A tryptophan, set in a helix among other aromatic side chains, marks the site considered here on the target, a cytoplasmic protein from Flavobacteriaceae. The binder is an antibody Fv. All structures and binding outcomes below are computed, not measured.

Target sequence, possibly one domain of the protein: MQEPLFDHKLLIEMAWYKMPFGAHKGRFLSELPEAYYVWFRRQGFPEGKLGNYMQSVYDMKVNGIEEMLREIRRNTVNDRPVF

Starting Fv: VH: EVQLVESGGGLVQPGGSLRLSCAASGFTFSDDFMNWVRQAPGKGLEWVGEIRNKYASYTTHYAESVKGRFTISRDDSKNSLYLQMNSLKTEDTAVYYCARDFSPFGVSPDGDDNESPWGQGTTVTVSS VL: DIVMTQTPLSLSVTPGQPASISCKSSQSHQDSLGPNYLNWVLQKPGQSPQRLIYEASNRDSGVPDRFSGSGSGTDFTLKISRVEAEDVGVYYCMQQDLPHTFGQGTKLEIK

Predicted structure:
């Protein structure tokens, strides 16, 4: 498993990205239950941007650094990405 | 209320083709992953395959027993799920059900609680 | 493919008595982070299947609390604390990894 390369813009986008469907629609990716991520890892993450972000957030959760995403949100409240 | 209605079943000869349909209502069909499950006469349930939503690029997965012969598709504008069955074999004889997502976290947050209805089924008979 | 083995395949129970159905998987369904990806499904006579239990132990909406699921890893159990006439049918466990697979089914009958 390889962490995403550092990309400040990507991290900010991931921090603000919300789940667009399913049982947790509308929640930030950092706030989805770990078990939900485990489900998608076993089933395959969605293809595309959503799946790439979910994979990265899952890796952060497994490595215990997901709080970084919450800190990013707190520090970028006036510079939110547009999706 | 969530409803799934299968149609298109019938009698077909081995080697033939048949296309099943599933009409969905009562939920946001375009958000769900959808499944086909079959049940041969007097036998248990067998998963056939799934198709995911647009956010997952409509990715499909199939049971090994049907891979290469069956194709699942959907038309979100018509709230419809399809199963194209080619090169049919006598062992494909079954009642075919459509079903919503099998997620362990509930089926859908939109419009329904943890309801997970299956359709009534449509019967496919492959026989000479 | 993951093989799901149910026991017993048939069960005859006096009304009001408990029933227990075992489901064993050829591979573990528990991840380091969480839940067991196993559903229990009931097909009543002449009806389409319906999900009763998801994630091994969670009842679906409207399922009576006399139904309970338990287990982890490879060994799972569905229990009915007091069987009622409406509980007759065939019970299937279904594992959630792709490709999804069902157990052979357990037919529950009264008496």
């Amino acid at each position: 498993m390889q962490e995403p390369l550092f990309d400040h813009k990507l991290l900010i986008e991931m921090a603000w990205y919300k789940m667009p469907f399913g049982a947790h629609k509308g929640r930030f990716l950092s706030e989805l239950p770990e078990a939900y991520y485990v489900w998608f890892r076993r089933q395959g993450f969605p293809e595309g941007k959503l799946g790439n972000y979910m994979q990265s957030v899952y890796d952060m959760k497994v490595n215990g650094i997901e709080e970084m995403l919450r800190e990013i949100r707190r520090n970028t409240v006036n510079d939110r990405p547009v999706f | 209320e969530v409803q799934l209605v299968e149609s298109g079943g019938g009698l077909v000869q081995p080697g033939g083709s048949l296309r099943l349909s599933c009409a969905a209502s009562g939920f946001t069909f375009s958000d769900d992953f959808m499944n086909w499950v079959r049940q041969a006469p007097g036998k248990g349930l067998e998963w056939v395959g799934e198709i995911r939503n647009k956010y997952a690029s409509y990715t499909t997965h199939y049971a090994e027993s049907v891979k290469g012969r069956f194709t699942i598709s959907r038309d979100d504008s018509k709230n419809s799920l399809y199963l194209q069955m080619n090169s049919l074999k006598t062992e494909d004889t079954a009642v075919y059900y459509c079903a919503r997502d099998f997620s362990p976290f509930g089926v859908s947050p939109d419009g329904d609680d943890n309801e997970s209805p299956w359709g009534q089924g449509t019967t496919v008979t492959v026989s000479s | 493919d993951i093989v799901m083995t149910q026991t017993p395949l048939s069960l005859s129970v006096t009304p009001g008595q408990p029933a227990s159905i075992s489901c064993k998987s050829s591979q573990s369904h528990q991840d380091s982070l969480g839940p067991n990806y196993l559903n229990w499904v009931l097909q009543k006579p002449g009806q389409s299947p319906q999900r009763l239990i998801y994630e091994a132990s969670n009842r679906d909406s409207g399922v009576p609390d006399r139904f309970s699921g338990s287990g982890s890893g490879t060994d799972f159990t569905l229990k009915i604390s007091r069987v009622e006439a409406e509980d007759v049918g065939v019970y299937y466990c279904m594992q959630q990894d792709l490709p999804h697979t069902f157990g052979q089914g357990t037919k529950l009958e009264i008496k």

Numbering runs sequentially along each chain and follows no antibody scheme. Binder residues are marked VH or VL, and unmarked residues belong to the target. The tryptophan, Trp39, lies in a helical stretch from Glu34 to Gln43, flanked by loops carrying Phe21 and Pro46. Initially, VH faces these loops and Trp39, while VL lies along the helix. Each mutant is built on, and compared with, the incumbent, the best design so far.

## Mutant 1

Note on VH A56W + VH F105L + VL D31Q: predicted binding goes up. VH Ala56 reaches only Pro46, whereas the tryptophan also lies against Phe21, Phe40 and Phe45 and hydrogen-bonds to the backbone of Gly44 and Phe45. VH Leu105 trades Ala35 for Phe21 and Phe40, and VL Gln31 leaves Val38 to graze Arg42. Nearby, VH Tyr55 and VH Ser57 gain hydrogen bonds to Glu47. Filling the aromatic cluster plausibly helps, although this mutant isolates no swap. All three carry forward.

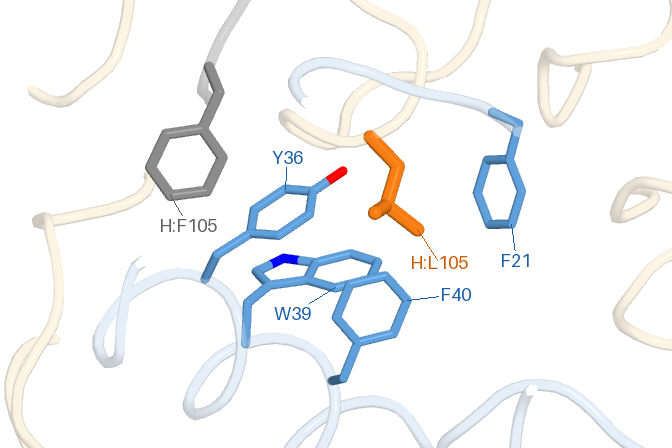
VH F105L near target Phe21, Tyr36, Trp39 and Phe40, with the old binder laid onto the new pose, the old side chain gray, the new one orange and target residues blue. Dashes in these pictures mark polar contacts in a single prediction; the discussion ignores those that don't recur across predictions.

## Mutant 2

The thing to know about VH L105M is that it leaves the predicted interaction about unchanged. Methionine, like leucine, meets Phe21, Tyr36, Trp39 and Phe40, and its backbone adds a hydrogen bond to Tyr36. The two similarly sized hydrophobic side chains appear interchangeable here. The incumbent keeps leucine.

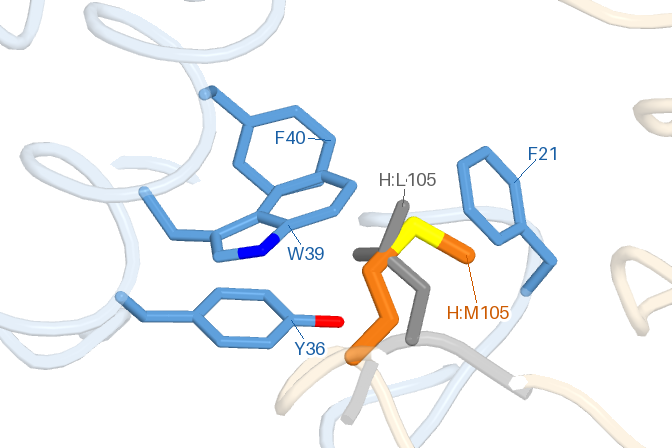
VH L105M among target Phe21, Tyr36, Trp39 and Phe40.

## Mutant 3

Modelled binding, given VH L105F + VL Q96L, rises. The restored VH Phe105 gives up Phe21 and Phe40 and rests on Ala35, Tyr36 and Trp39. VL Gln96 only brushes Gln43, while VL Leu96 hydrogen-bonds to it through the binder's backbone, suggesting a shift in how the loop sits. VL Gln31 and VL Tyr37 also settle against Arg42. Either swap could account for the gain, and both enter the incumbent.

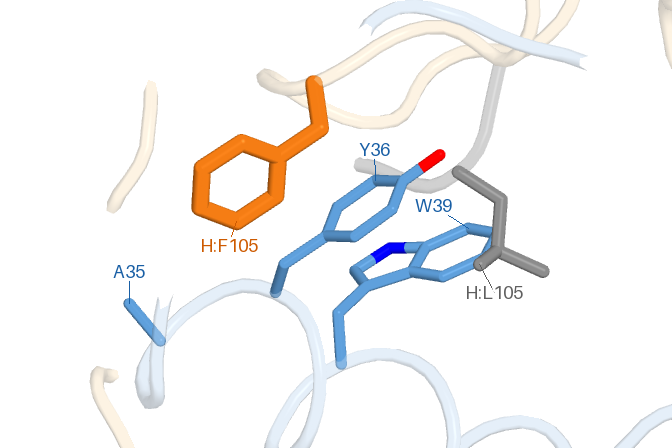
VH L105F near target Ala35, Tyr36 and Trp39, with the old binder laid onto the new pose.

## Mutant 4

Note on VH Y55T + VH F105L + VL Q31I: predicted binding goes down sharply. The mutant cannot be placed reliably on the target, so its contacts are unknown. In the incumbent, VH Tyr55 covers Pro20, Phe21 and Leu50, VH Phe105 lies on the helix, and VL Gln31 meets Arg42. Earlier incumbents accommodate VH Leu105, which casts suspicion on the other two swaps. None is kept.

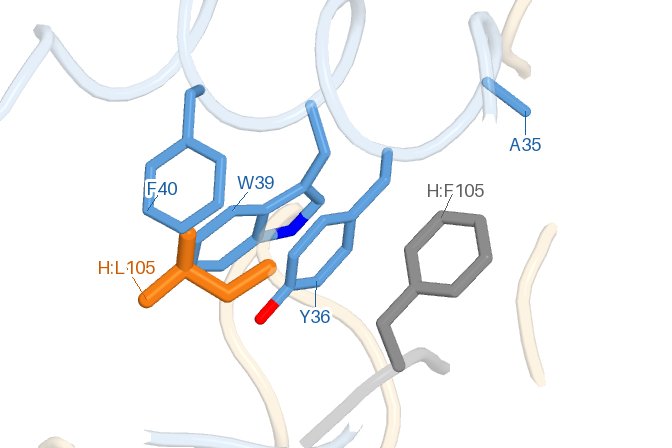
VH F105L near target Ala35, Tyr36, Trp39 and Phe40, with the mutant laid onto the incumbent's pose.

## Mutant 5

The thing to know about VH Y55K + VL H29Y + VL Y37V is that it greatly weakens the computed interaction. No dependable complex emerges. Lysine brings a charge to the nonpolar patch under VH Tyr55, and valine removes the VL Tyr37 ring from Trp39 and Arg42. Either could be costly, and the part played by VL His29, whose backbone bonds to Arg42, cannot be separated here. The incumbent stands.

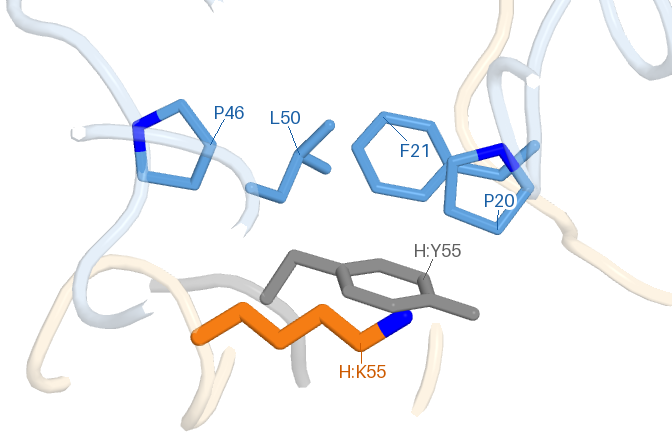
VH Y55K beside target Pro20, Phe21, Pro46 and Leu50.

## Mutant 6

Expected binding, given VH W56R + VH S57K + VL L33F, drops steeply. The swaps remove the VH Trp56 indole from the aromatic cluster, replace VH Ser57, a hydrogen-bond partner of Glu47, and enlarge the loosely engaged VL Leu33. Two cations near Glu47 might seem complementary, but probably cannot make up for the lost packing. With no trustworthy pose, that remains conjecture. The swaps are discarded.

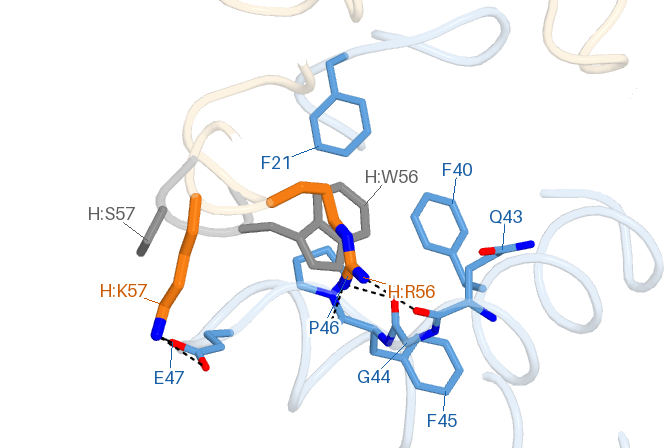
VH W56R + VH S57K near target Phe21, Phe40 and Gln43 through Glu47.

## Mutant 7

Note on VH Y55P + VH W56V + VL H29L: computed binding goes far down. VH Pro55 retains Phe21 but loses Pro20, Leu50 and the backbone pairing with Glu47. VH Val56 touches Phe21 and Pro46 without reaching Phe40 or Phe45 or forming hydrogen bonds. VL Leu29 loses the bond to Arg42. The smaller VH side chains seem to leave the target's loops poorly covered, and the incumbent is retained.

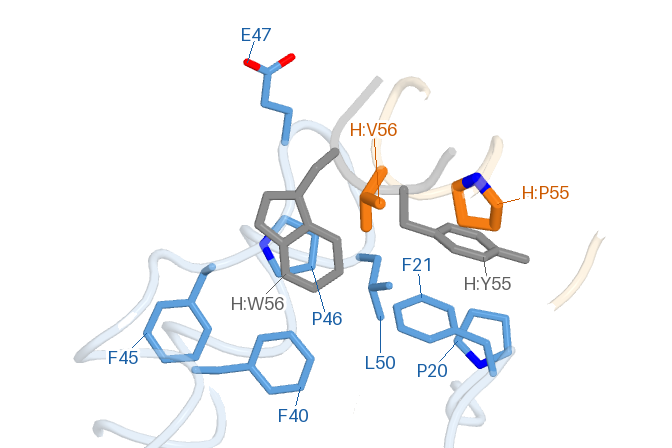
VH Y55P + VH W56V near target Pro20, Phe21, Phe40, Phe45, Pro46 and Leu50.

## Mutant 8

The point about VH Y55K + VL G34R + VL L96I is that it severely weakens the predicted interaction. The pose is too uncertain to read. Lysine again replaces the ring over Pro20, Phe21 and Leu50, a likely liability. However, arginine also adds bulk and charge where VL Gly34 skims Val38, and isoleucine might disturb the backbone bond from VL Leu96 to Gln43. Nothing carries forward.

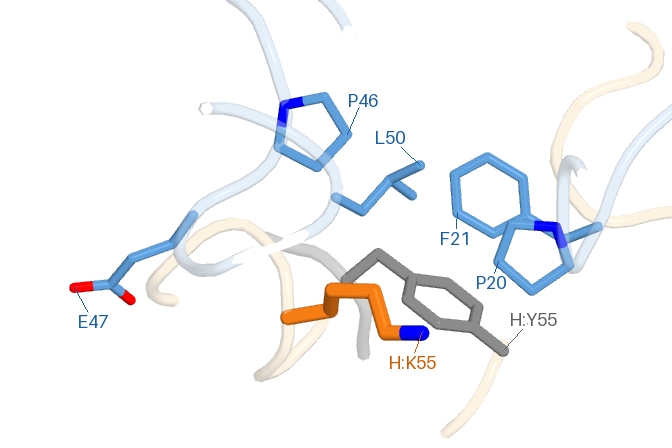
VH Y55K near target Pro20, Phe21, Pro46, Glu47 and Leu50.

## Mutant 9

Predicted binding, given VH W56N + VH V107Y, drops a long way. Of the tryptophan's partners, VH Asn56 keeps only Pro46. VH Val107 rests on Phe21 and pairs backbones with Gly22, whereas the tyrosine merely grazes Gly22 and Ala23. VH Tyr55 also loses its bond to Glu47. Both target loops lose contacts, so either swap may contribute. Neither is adopted.

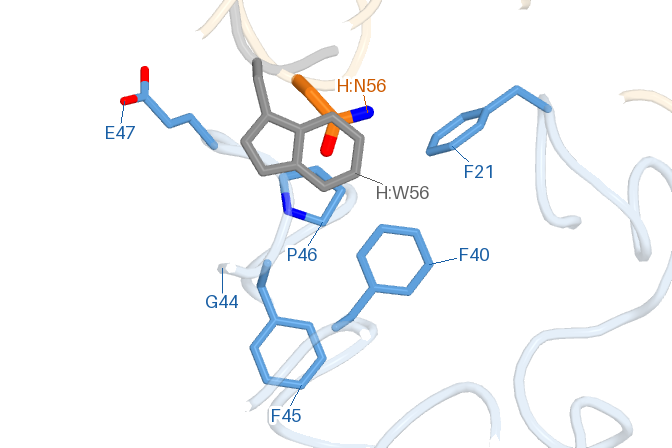
VH W56N near target Phe21, Phe40 and Gly44 through Glu47.

## Mutant 10

Note on VH Y55V + VL H29Y + VL L33M: modelled binding goes down heavily. VH Val55 meets Pro20 and Pro46 but gives up Phe21, Leu50 and the Glu47 bond, and VH Asp31 lets go of Phe21 and Gly22. VL Tyr29 preserves the backbone bond to Arg42, and VL Met33 picks up Glu34. The losses fall on VH, suggesting that its missing tyrosine matters most. The incumbent holds.

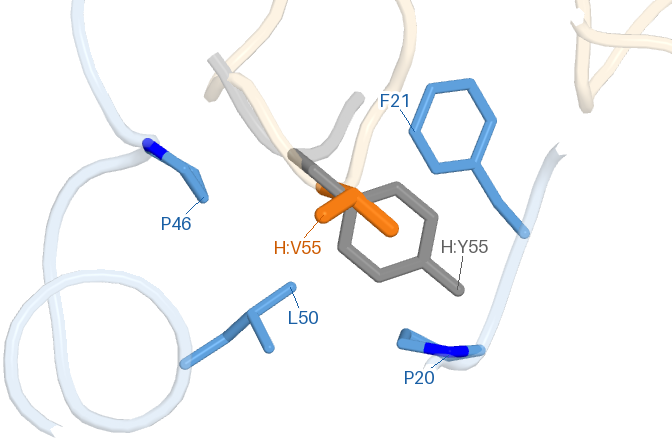
VH Y55V beside target Pro20, Phe21, Pro46 and Leu50.

## Mutant 11

The thing to know about VH F33Y + VH R52D is that it greatly weakens the expected interaction. In the incumbent, VH Phe33 leans on Trp39, and VH Arg52 hydrogen-bonds to both the backbone and side chain of Gln43. Aspartate is short and lacks arginine's donor groups, while the added tyrosine hydroxyl may crowd Trp39. No reliable pose is available to distinguish these explanations. Both swaps are dropped.

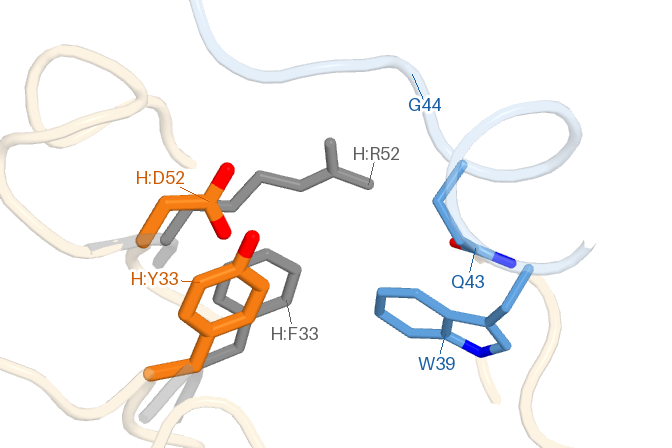
VH F33Y + VH R52D near target Trp39, Gln43 and Gly44.

## Mutant 12

Computed binding, given VL H29Y, stays roughly level. The backbone bond to Arg42 persists, and the new ring also lies against that residue. Further contacts with Ala35 and Gln43 appear elsewhere without evident benefit. This swap alone is therefore unlikely to explain mutants 5 and 10. The incumbent keeps histidine.

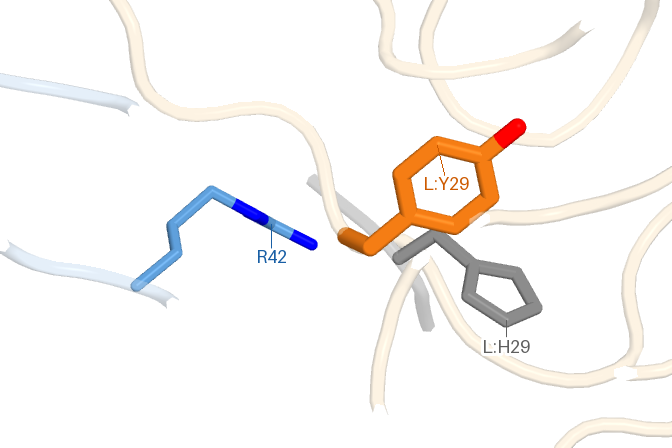
VL H29Y beside target Arg42.

## Mutant 13

Note on VL P35I: predicted binding goes up. VL Pro35 only skirts Val38 and Arg42, whereas isoleucine sits against Ala35. VL Gln31 and VL Ser32 now meet Val38, and VL Leu33 meets Glu34, although VL His29 loses its bond to Arg42. Replacing rigid proline with a larger aliphatic residue probably lets the loop fit the helix more closely. This mutant becomes the incumbent.

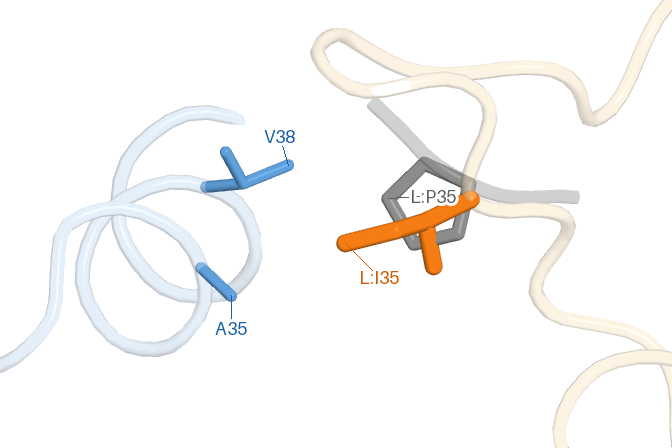
VL P35I near target Ala35 and Val38.

## Mutant 14

The point about VH S103M + VH F105L + VL Y37V is that it sharply weakens the modelled interaction. VH Met103 adds Phe40 to the serine's contact with Trp39, but VH Leu105 exchanges Trp39 for Ala35. VL Tyr37 lies against Trp39 and hydrogen-bonds to its backbone, while valine scarcely reaches it. Thinner packing around Trp39 is a plausible cause. The incumbent is unchanged.

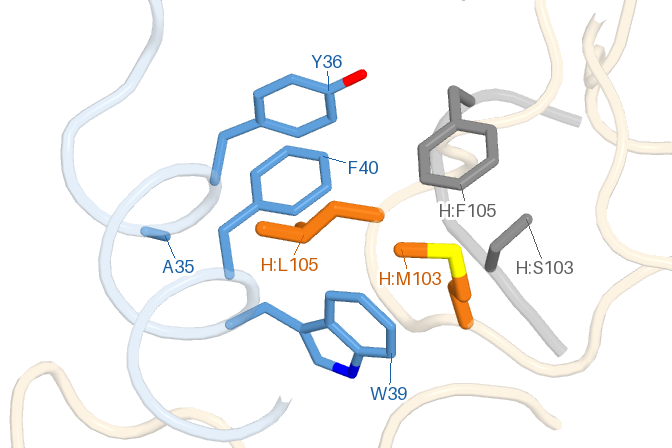
VH S103M + VH F105L near target Ala35, Tyr36, Trp39 and Phe40, with the old binder laid onto the new pose.

## Mutant 15

Predicted binding, given VH W56A, drops steeply. Alanine retains Pro46 but loses Phe21, Phe40, Phe45 and the hydrogen bonds to the loop backbone. VH Arg52 also shifts from Gln43 to Gly44. This reversion isolates VH Trp56 as a major contributor, probably because an indole combines a broad nonpolar face with a hydrogen-bond donor. That reading also fits the arginine, valine and asparagine mutants. Tryptophan stays.

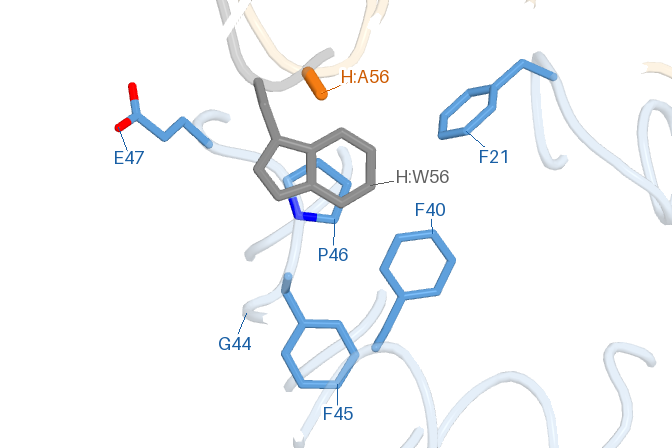
VH W56A near target Phe21, Phe40 and Gly44 through Glu47.

## Mutant 16

Note on VL Y37L: computed binding goes down. Leucine still meets Trp39 and adds Val38, but the hydrogen bond to the Trp39 backbone disappears, as does the contact between VH Phe105 and Trp39. A new bond from VL Ser32 to Tyr58 apparently does not compensate. The position seems to need tyrosine's reach and hydroxyl as well as nonpolar bulk, and the swap is not kept.

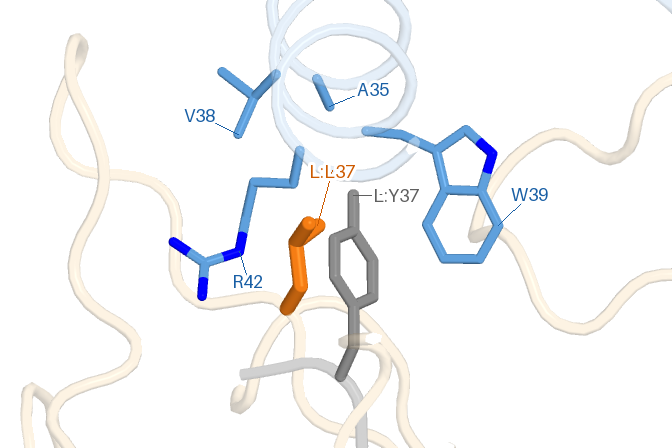
VL Y37L near target Ala35, Val38, Trp39 and Arg42.

## The resulting design

The best design overall is mutant 13, which is predicted to bind far better than the starting Fv. It differs from the start by VH A56W + VL D31Q + VL P35I + VL Q96L.

Final Fv: VH: EVQLVESGGGLVQPGGSLRLSCAASGFTFSDDFMNWVRQAPGKGLEWVGEIRNKYWSYTTHYAESVKGRFTISRDDSKNSLYLQMNSLKTEDTAVYYCARDFSPFGVSPDGDDNESPWGQGTTVTVSS VL: DIVMTQTPLSLSVTPGQPASISCKSSQSHQQSLGINYLNWVLQKPGQSPQRLIYEASNRDSGVPDRFSGSGSGTDFTLKISRVEAEDVGVYYCMQLDLPHTFGQGTKLEIK

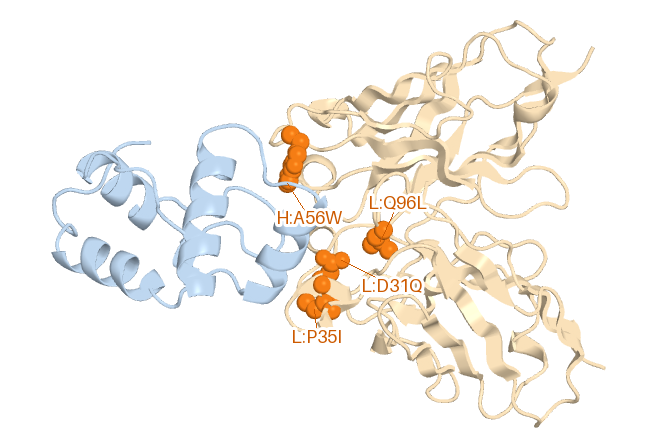
The whole final complex, with the target pale blue, the binder pale orange and side chains that differ from the start as orange spheres.

## What the target wants

The predictions favor large aromatic side chains against the target's loops. The clearest case is VH Trp56, which spans Phe21, Phe40, Phe45 and Pro46 and bonds to the adjacent backbone. VH Tyr55 extends this cover over Pro20 and Leu50. Every mutant lacking it is predicted to bind far worse, although each carries other swaps too.

Along the helix, the models favor VL Tyr37 against Trp39 and an aliphatic VL Ile35 over Ala35. VH position 105 accommodates several hydrophobic residues, with phenylalanine in the best design. Polar contacts complete the interface: VH Arg52 and the backbone of VL Leu96 bond to Gln43, VH Ser57 bonds to Glu47, and VL Asp97 forms a salt bridge with Arg42. None of these polar contacts is tested alone.

The predictions argue against small or charged residues at VH positions 55 and 56, aliphatic replacements for VL Tyr37 and, less certainly, an acid in place of VH Arg52. In these models, extra contacts at the edge of the site do not repay the loss of an aromatic anchor.